Engineer: The target is RelE from Alteromonadales, the toxin of a bacterial toxin-antitoxin pair, perhaps shown as one domain. Its sequence is: MTEKLKNKHVGTHFTVEHCDKAIDSFEDALVSVSPHKKKKTVTNAIIQLIDRLANGKRMSKENFPQEGNLPQGKGKFNAFKKIPVRAYCWLSTKHPNTYFISHYTYKDKQKLDKRDIDKVHANWNSKEK
The binder is a nanobody of 125 residues, and its starting sequence is: QVQLQESGGGLVQPGGSLRLSCAASGFTFDGRFMGWFRQAPGKEREFVAASLWGLNTENYADSVKGRFTISTDNAKNTVYLQMNSLNSGDTAVYYCAADGRRTGIYTEPEAYAYWGQGTQVTVSS

Structure prediction before any mutation:
Amino acid sequence: MTEKLKNKHVGTHFTVEHCDKAIDSFEDALVSVSPHKKKKTVTNAIIQLIDRLANGKRMSKENFPQEGNLPQGKGKFNAFKKIPVRAYCWLSTKHPNTYFISHYTYKDKQKLDKRDIDKVHANWNSKEK
Amino acid sequence: QVQLQESGGGLVQPGGSLRLSCAASGFTFDGRFMGWFRQAPGKEREFVAASLWGLNTENYADSVKGRFTISTDNAKNTVYLQMNSLNSGDTAVYYCAADGRRTGIYTEPEAYAYWGQGTQVTVSS
């Protein structure tokens, strides 16, 4: 039975909530994942990472690094790294105990780029302002 | 009962360094912010640095970025603040704080349920 991403994941320490269109962006990233049966493996891995975060489990710097800056000096955002899909998220300052997942992207070889930074900032403005 | 105890404050010359320690007992740190705040005479308590224990997240006030480093030692239940390149504007009582159940904004003192007694840092020529 294939699990699917839920909009909210509630754990012992955090709610992990997808921003508007974030789940759509996950589906878009999966289009590029090959071969087709790897899509299920990637999806399950992402769900497991979300569950670890929601339950406050320790995350390695390799798998959950800080990436770029948030607007207005509000710190940095993190990435979930599960090759070849990457998710960007931040810890809300306005919403208690909440991580927002901004979006997912297909990244087989790329570093953080300006488009990803711009998307994080747009979603941050929508949720934090 | 949650207890936080700061140590390592003192008198230091401009350009010098100090390392503050905050020993904590009575709670589990995972998934909680541990923070450092400071208060100069006649001023409001201000945010210095915070670390989200175990989740690779840390943040600093603009006035201390690049000079101060927060770190943690799980085995000792201790949070550190390494303060380098100190100047007179850093003179204050430094407080260690821990959130209770992760409520509110971690850069605001009101988000923290537990506080230490404070340790004085004085930077004088």
Where does it sit on the target, and what are the verdicts based on?

Analyst: It sits on a mixed surface. Greasy target residues (L53, F14, M59, F64, L91) lie among polar and positively charged ones (H13, R58, K61, K74, K76), with an exposed loop from S92 to N97 alongside. CDR2 covers the greasy part and CDR3 faces the loop. Residue numbers count along each chain as shown. The structures are models, and each verdict reflects how a structure prediction model rates that variant's interface; nothing is measured, so real binding is unknown.

Engineer: Take L55I, in CDR2. Should I expect it to leave binding intact, or change it?

Analyst: Leave it roughly intact, by prediction, so the start remains the running best. L55 lies against the target's F14, L53 and M59. I55 gives up F14 but reaches G56 and F64. Nearby, T57 gains contacts with L91 and Y99, while N56 and E58 lose hydrogen bonds. Both side chains are greasy and equal in size, which may be why gains and losses roughly cancel.

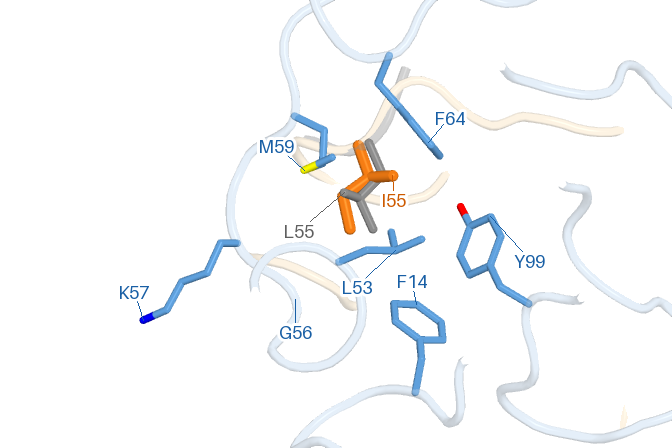
L55I in close-up, with the old side chain gray, the new one orange and target residues including F14, L53, M59 and F64 blue. Here and below, any dashes link polar atoms that lie close in one sampled model; the discussion ignores those that don't recur across predictions.

Engineer: Next is T107F, in CDR3. Does it tend to improve or spoil binding?

Analyst: It is predicted to improve it, and F107 is carried forward in the running best. T107 has no steady contact with the target, whereas F107 lies against K74. A likely reason is size: the larger aromatic ring can cover the long lysine side chain.

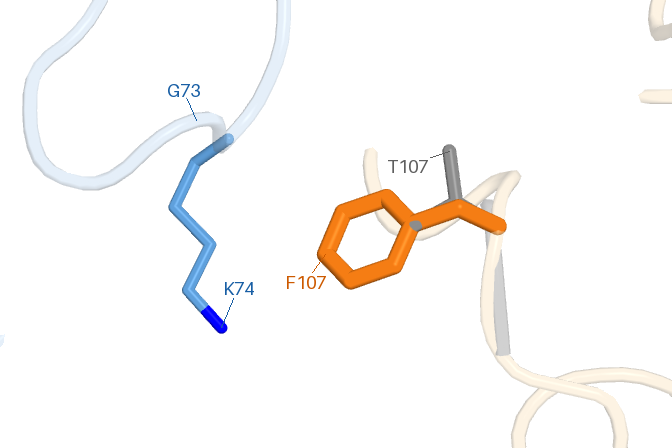
T107F beside the target's G73 and K74, with the old binder laid onto the new pose.

Engineer: Now a triple mutant: D30P in CDR1, W53F in CDR2 and T103Q in CDR3. Does it weaken or strengthen the grip?

Analyst: It weakens it by a large margin in the prediction, so the running best stays. D30 only grazes H13 and G56, W53 only grazes R58, and T103 rests against P96. The model doesn't settle on a reliable pose for the mutant, so there are no new contacts to read. Proline's rigidity in CDR1 may contribute, but the three mutations can't be separated.

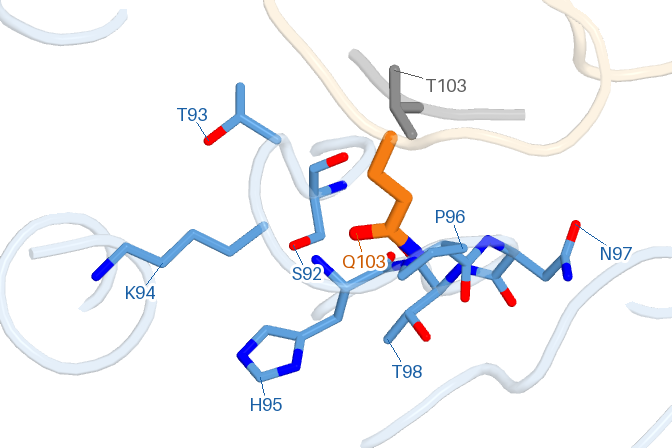
T103Q near the target's S92 to T98, with the variant laid onto the earlier design's pose.

Engineer: Does combining D30L in CDR1, N56S in CDR2 and G104V in CDR3 strengthen binding?

Analyst: No, predicted binding gets much weaker, and the running best is unchanged. N56 is a busy residue: its side chain hydrogen-bonds to the backbone of M59, S60 and F64 and lies against K61. G104 shares a backbone-to-backbone hydrogen bond with S92. The mutant has no dependable pose. Serine is shorter than asparagine and valine bulkier than glycine, so either contact could suffer, but the blame can't be assigned.

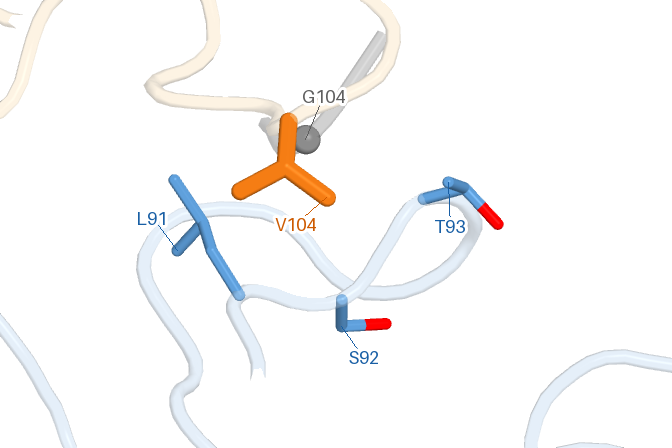
G104V near the target's L91, S92 and T93, with the variant laid onto the earlier design's pose.

Engineer: And D30P in CDR1 with G54D and N56L in CDR2: would that leave binding intact, or change it?

Analyst: Change it, much for the worse, according to the model; the running best stands. G54 pairs backbone to backbone with M59, next to the N56 contacts just described. Again no trustworthy pose emerges. Leucine's side chain can't form hydrogen bonds, so N56L probably costs something, though its share is unknown.

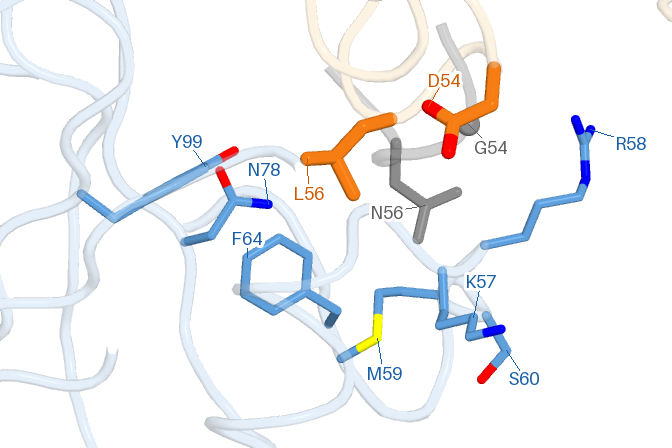
N56L and G54D near target residues including M59, S60 and F64, with the variant laid onto the earlier design's pose.

Engineer: N56Y on its own, then. Does it improve or spoil binding?

Analyst: It is predicted to spoil it, plainly though not drastically, so N56 stays in the running best. Y56 hydrogen-bonds to R58 and lies against M59, S60 and K61, but the bonds to the backbone of M59, S60 and F64 are gone. L55 also loses F14. Tyrosine is probably too bulky to replace asparagine's compact polar contacts.

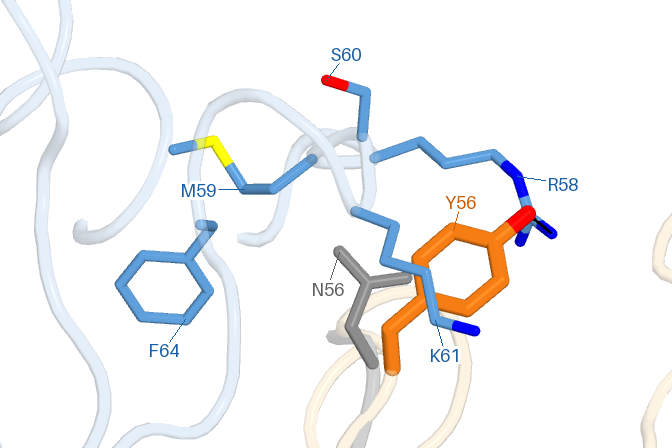
N56Y with the target's R58, M59, S60, K61 and F64.

Engineer: R101V and E108W are both in CDR3. Do they weaken or strengthen the grip together?

Analyst: They weaken it badly in the prediction, and neither is kept. R101 only brushes P96 and N97, and E108 has no steady contact at all. The mutant's pose is unreliable, and such sparse contacts don't explain so large a drop.

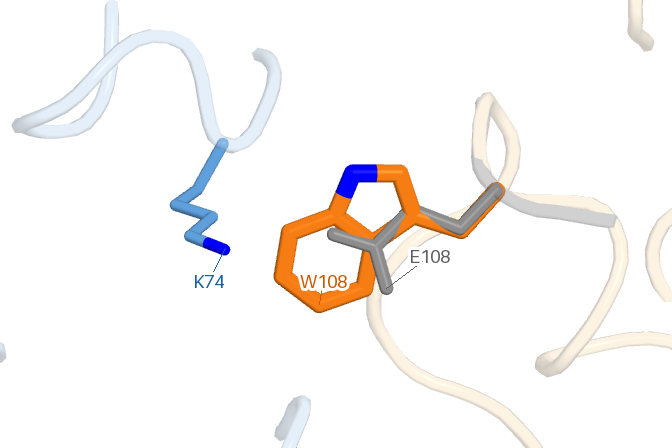
E108W near the target's K74, with the variant laid onto the earlier design's pose.

Engineer: Does L52V in CDR2, with I105L and F107L in CDR3, strengthen binding?

Analyst: Yes, by a large margin as modelled, and all three enter the running best. L52 lies against L91, while V52 meets F14, which F33 now touches too. I105 rests on T93, whereas L105 reaches K94, H95 and P96. At 107 the contact moves from K74 to T93. N56 trades its side-chain bonds to the backbone of M59 and S60 for a backbone bond to Q66. The likely gain is a better greasy fit, but this mutant doesn't show which mutation matters most.

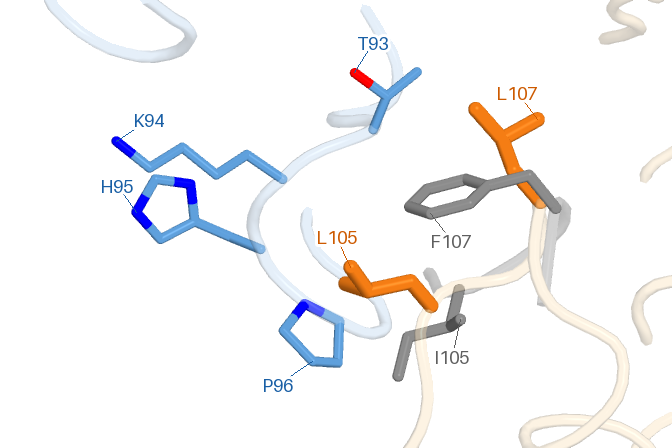
I105L and F107L near the target's T93, K94, H95 and P96, with the old binder laid onto the new pose.

Engineer: What if L105I alone reverses one of those? Is binding left intact, or changed?

Analyst: Changed, and far for the worse by prediction, so L105 stays. This isolates the position: leucine matters here in its own right. Oddly, I105 still touches K94, H95 and P96 and adds T93. The visible losses are elsewhere, in the hydrogen bonds from N56 and E58 to Q66. The direct contacts don't explain the result; a difference in side-chain shape is only a guess.

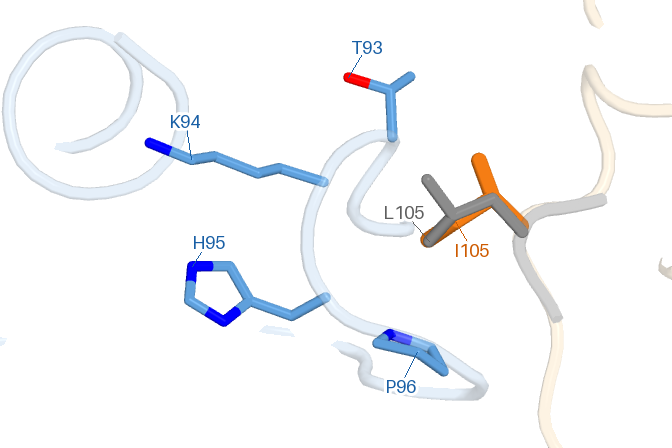
L105I with the target's T93, K94, H95 and P96.

Engineer: Then G31Q in CDR1, L55F in CDR2 and L107M in CDR3. Improve or spoil?

Analyst: Spoil, heavily, in the model's estimate; the running best holds. G31 skims H13, F14 and G56, L55 lies against F14, L53, G56 and M59, and L107 rests on T93. No pose for the mutant is dependable. Two of the new side chains are clearly larger, so crowding is plausible, but no single mutation can be blamed.

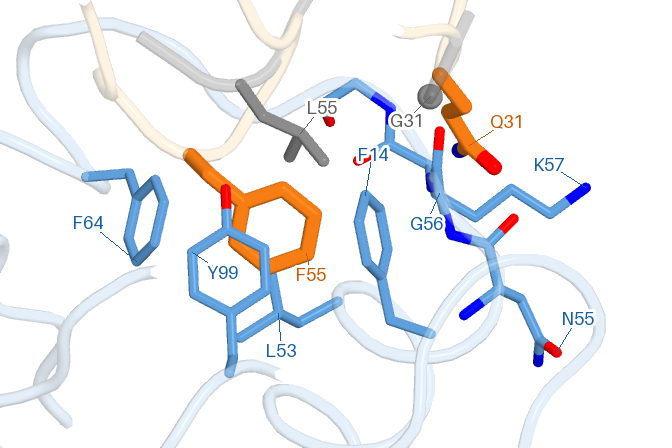
L55F and G31Q near target residues including F14, L53 and G56, with the variant laid onto the earlier design's pose.

Engineer: Does pairing F33M in CDR1 with E58L in CDR2 weaken or strengthen the grip?

Analyst: It weakens it greatly, as predicted, and both original residues remain. F33 lies firmly against F14 and L91; M33 only skims them and N97. E58 hydrogen-bonds to Q66 through its side chain, while L58 touches Q66 and bonds through its backbone. N56 loses its own bond to Q66. Losing the flat aromatic ring is a plausible cause, but E58L may share it.

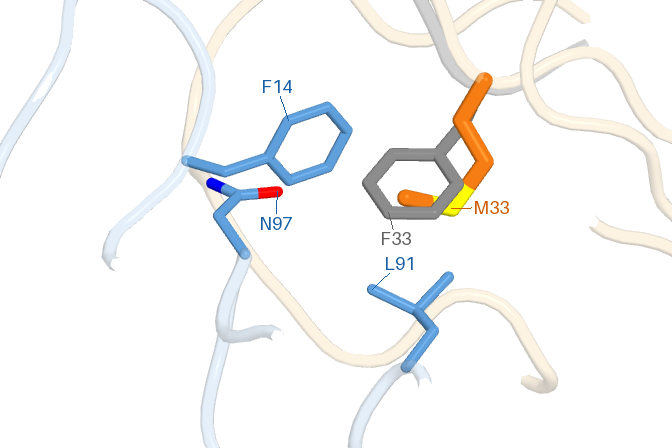
F33M with the target's F14, L91 and N97.

Engineer: G31E, alone in CDR1: does it strengthen binding?

Analyst: No, computed binding becomes far weaker, so G31 stays. Glycine skims H13, F14 and G56, but E31 keeps only a light touch on H13. Size is the likelier problem, since a negative charge shouldn't be unwelcome on a surface with so many positive residues.

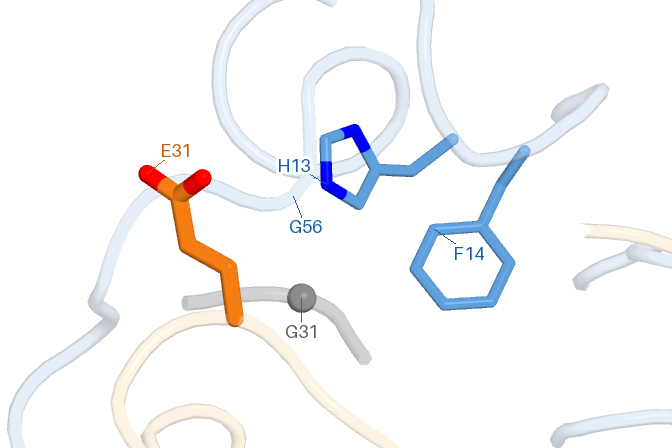
G31E with the target's H13, F14 and G56.

Engineer: Now V52L in CDR2 with D99N and L107N in CDR3. Is binding left intact, or changed?

Analyst: Changed, much for the worse in the prediction; the running best is untouched. L52 keeps F14 and adds Y99, and N56 regains its bonds to the backbone of M59 and S60. Residue 99 has no steady contact before or after. N107, however, loses T93, and neighboring Y106 loses L91. Swapping a greasy side chain for a polar one at 107 may be costly, though the mutations aren't separated.

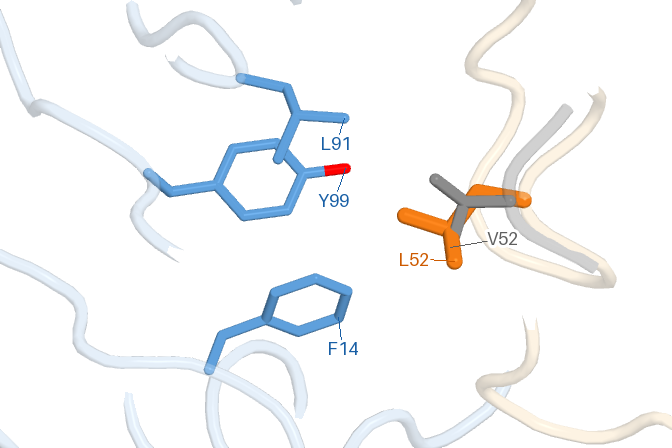
V52L with the target's F14, L91 and Y99.

Engineer: And V52L and L55G in CDR2 with T103Y in CDR3? Improve or spoil?

Analyst: Spoil, by a wide margin, the model predicts, and none is kept. V52 covers F14, L55 covers F14, L53, G56 and M59, and T103 skims P96 and N97. The mutant yields no reliable pose. Glycine has no side chain to cover that greasy patch, a probable loss, but the other two mutations could contribute.

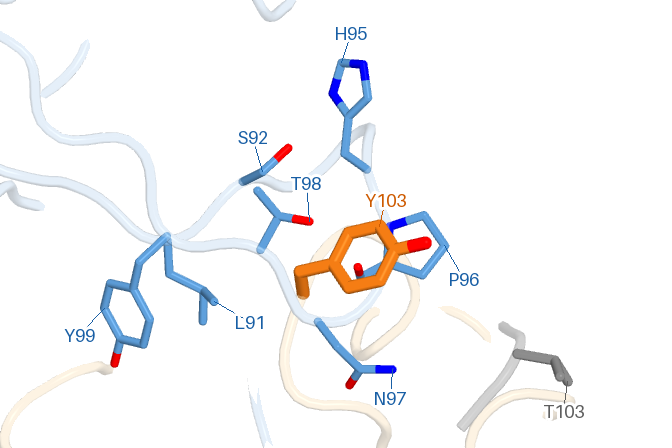
T103Y near target residues including H95, P96 and N97, with the variant laid onto the earlier design's pose.

Engineer: N59R in CDR2 comes with R102K in CDR3. Do they weaken or strengthen the grip?

Analyst: They are predicted to strengthen it, and both join the running best. N59 hydrogen-bonds to the backbone of K74. R59 keeps that, adds the backbone of K76 and L91, and lies against G75 and L91. K102 gives up R102's contact with H13 and its backbone bond to N97, yet T103, G104 and Y106 gain contacts with P96, N97 and T93. Arginine's longer reach probably helps, but the pair can't be split.

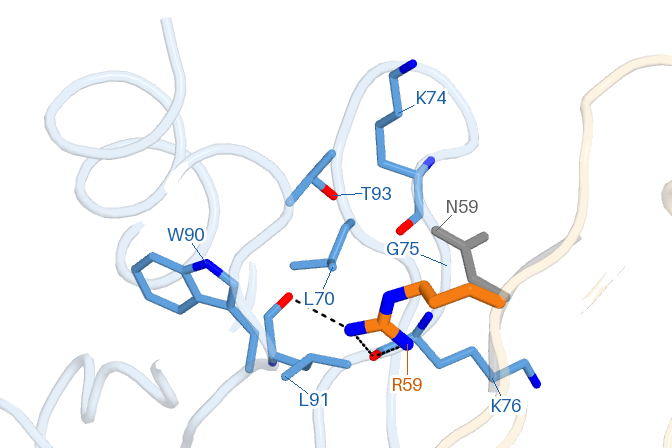
N59R with target residues including K74, G75, K76 and L91.

Engineer: Does V52M in CDR2 strengthen binding?

Analyst: No, it gets far weaker as modelled, so V52 stays. M52 keeps F14 and adds L91, but the surroundings suffer: G31 loses its backbone pairing with G56, F33 loses F14, and N56 loses its contact with Q66's side chain. Methionine is longer than valine and may push its neighbors out of place.

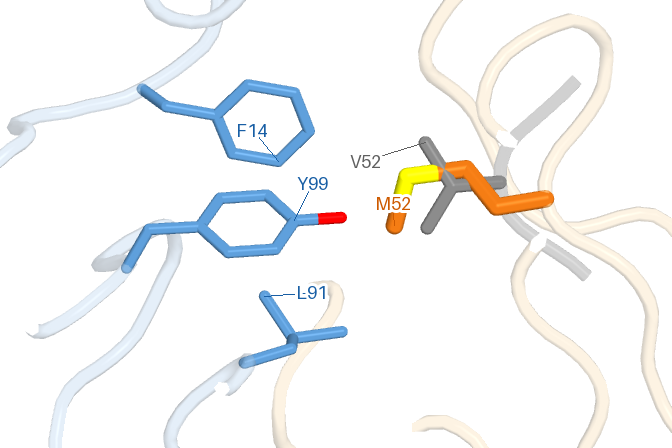
V52M with the target's F14, L91 and Y99.

Engineer: G31I in CDR1 with T57L in CDR2: intact, or changed?

Analyst: Changed, severely for the worse, by prediction; the running best stands. G31 pairs with G56's backbone, and T57 touches L91 and hydrogen-bonds to Y99. The mutant's pose can't be relied on. Leucine can't replace threonine's side-chain hydrogen bond, and isoleucine adds bulk where G31 has none, so either may be at fault.

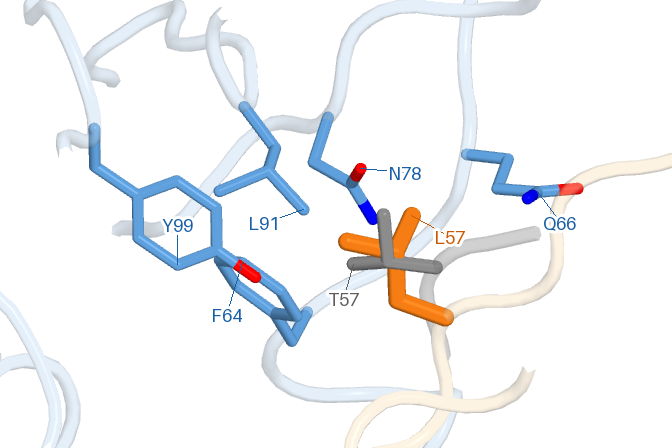
T57L near target residues including L91 and Y99, with the old and new side chains shown.

Engineer: And K102Y, in CDR3? Does it improve or spoil binding?

Analyst: It is expected to spoil it badly, so K102 stays. K102 merely skims N97, while Y102 contacts H13 and hydrogen-bonds to both H13 and N97. But T103 loses P96, and Y106 and L107 both lose T93. The bulky ring probably gains its own contacts at the loop's expense.

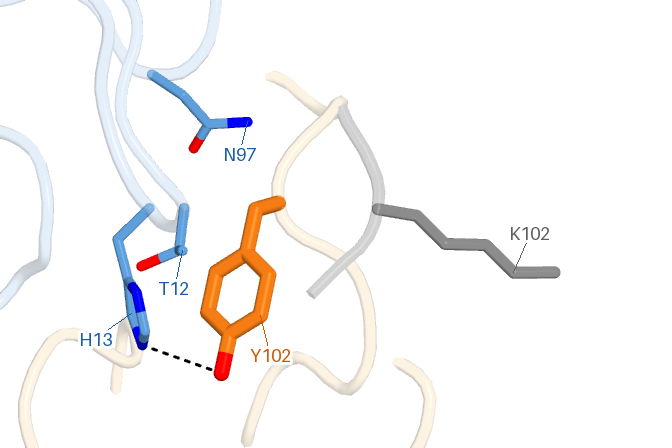
K102Y with the target's T12, H13 and N97.

Engineer: Which design is the overall best, then?

Analyst: The mutant that added N59R and R102K. Against the start it carries L52V, N59R, R102K, I105L and T107L, and its predicted binding is far stronger. Its sequence is: QVQLQESGGGLVQPGGSLRLSCAASGFTFDGRFMGWFRQAPGKEREFVAASVWGLNTERYADSVKGRFTISTDNAKNTVYLQMNSLNSGDTAVYYCAADGRKTGLYLEPEAYAYWGQGTQVTVSS

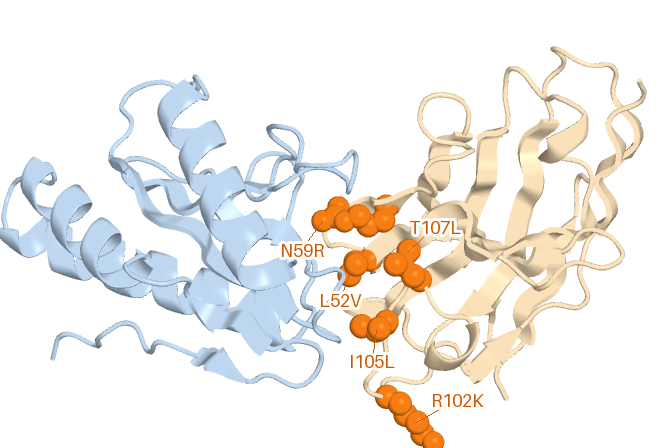
The whole final complex, with the target pale blue, the binder pale orange and the side chains that differ from the start as orange spheres.

Engineer: So what does this target want from a binder?

Analyst: The predictions favor a compact, greasy CDR2 core over F14, L53 and M59. V52 suits it better than methionine. L55 fills it well; isoleucine was about equal in the starting design, while phenylalanine and glycine appear only in failed combinations. F33 adds an aromatic face against F14 and L91, though its value isn't isolated.

Around that core, keep the polar contacts. N56 is favored over tyrosine, and serine and leucine fail there in company. T57 and E58 bond to Y99 and Q66, but were never tested alone. At 59, a long, positively charged arginine looks useful for reaching the backbone of K74, K76 and L91, with the caveat that it arrived with R102K.

Toward the S92 to N97 loop, L105 is clearly preferred to isoleucine. At 107 a greasy side chain is favored: phenylalanine beats threonine, and leucine came in with a strong combination.

Avoid bulk at G31, where glutamate alone is costly, and avoid tyrosine at 102. Above all, don't judge a mutation by its own new contacts: I105, M52 and Y102 all gain some, yet the predicted interface around them gets worse.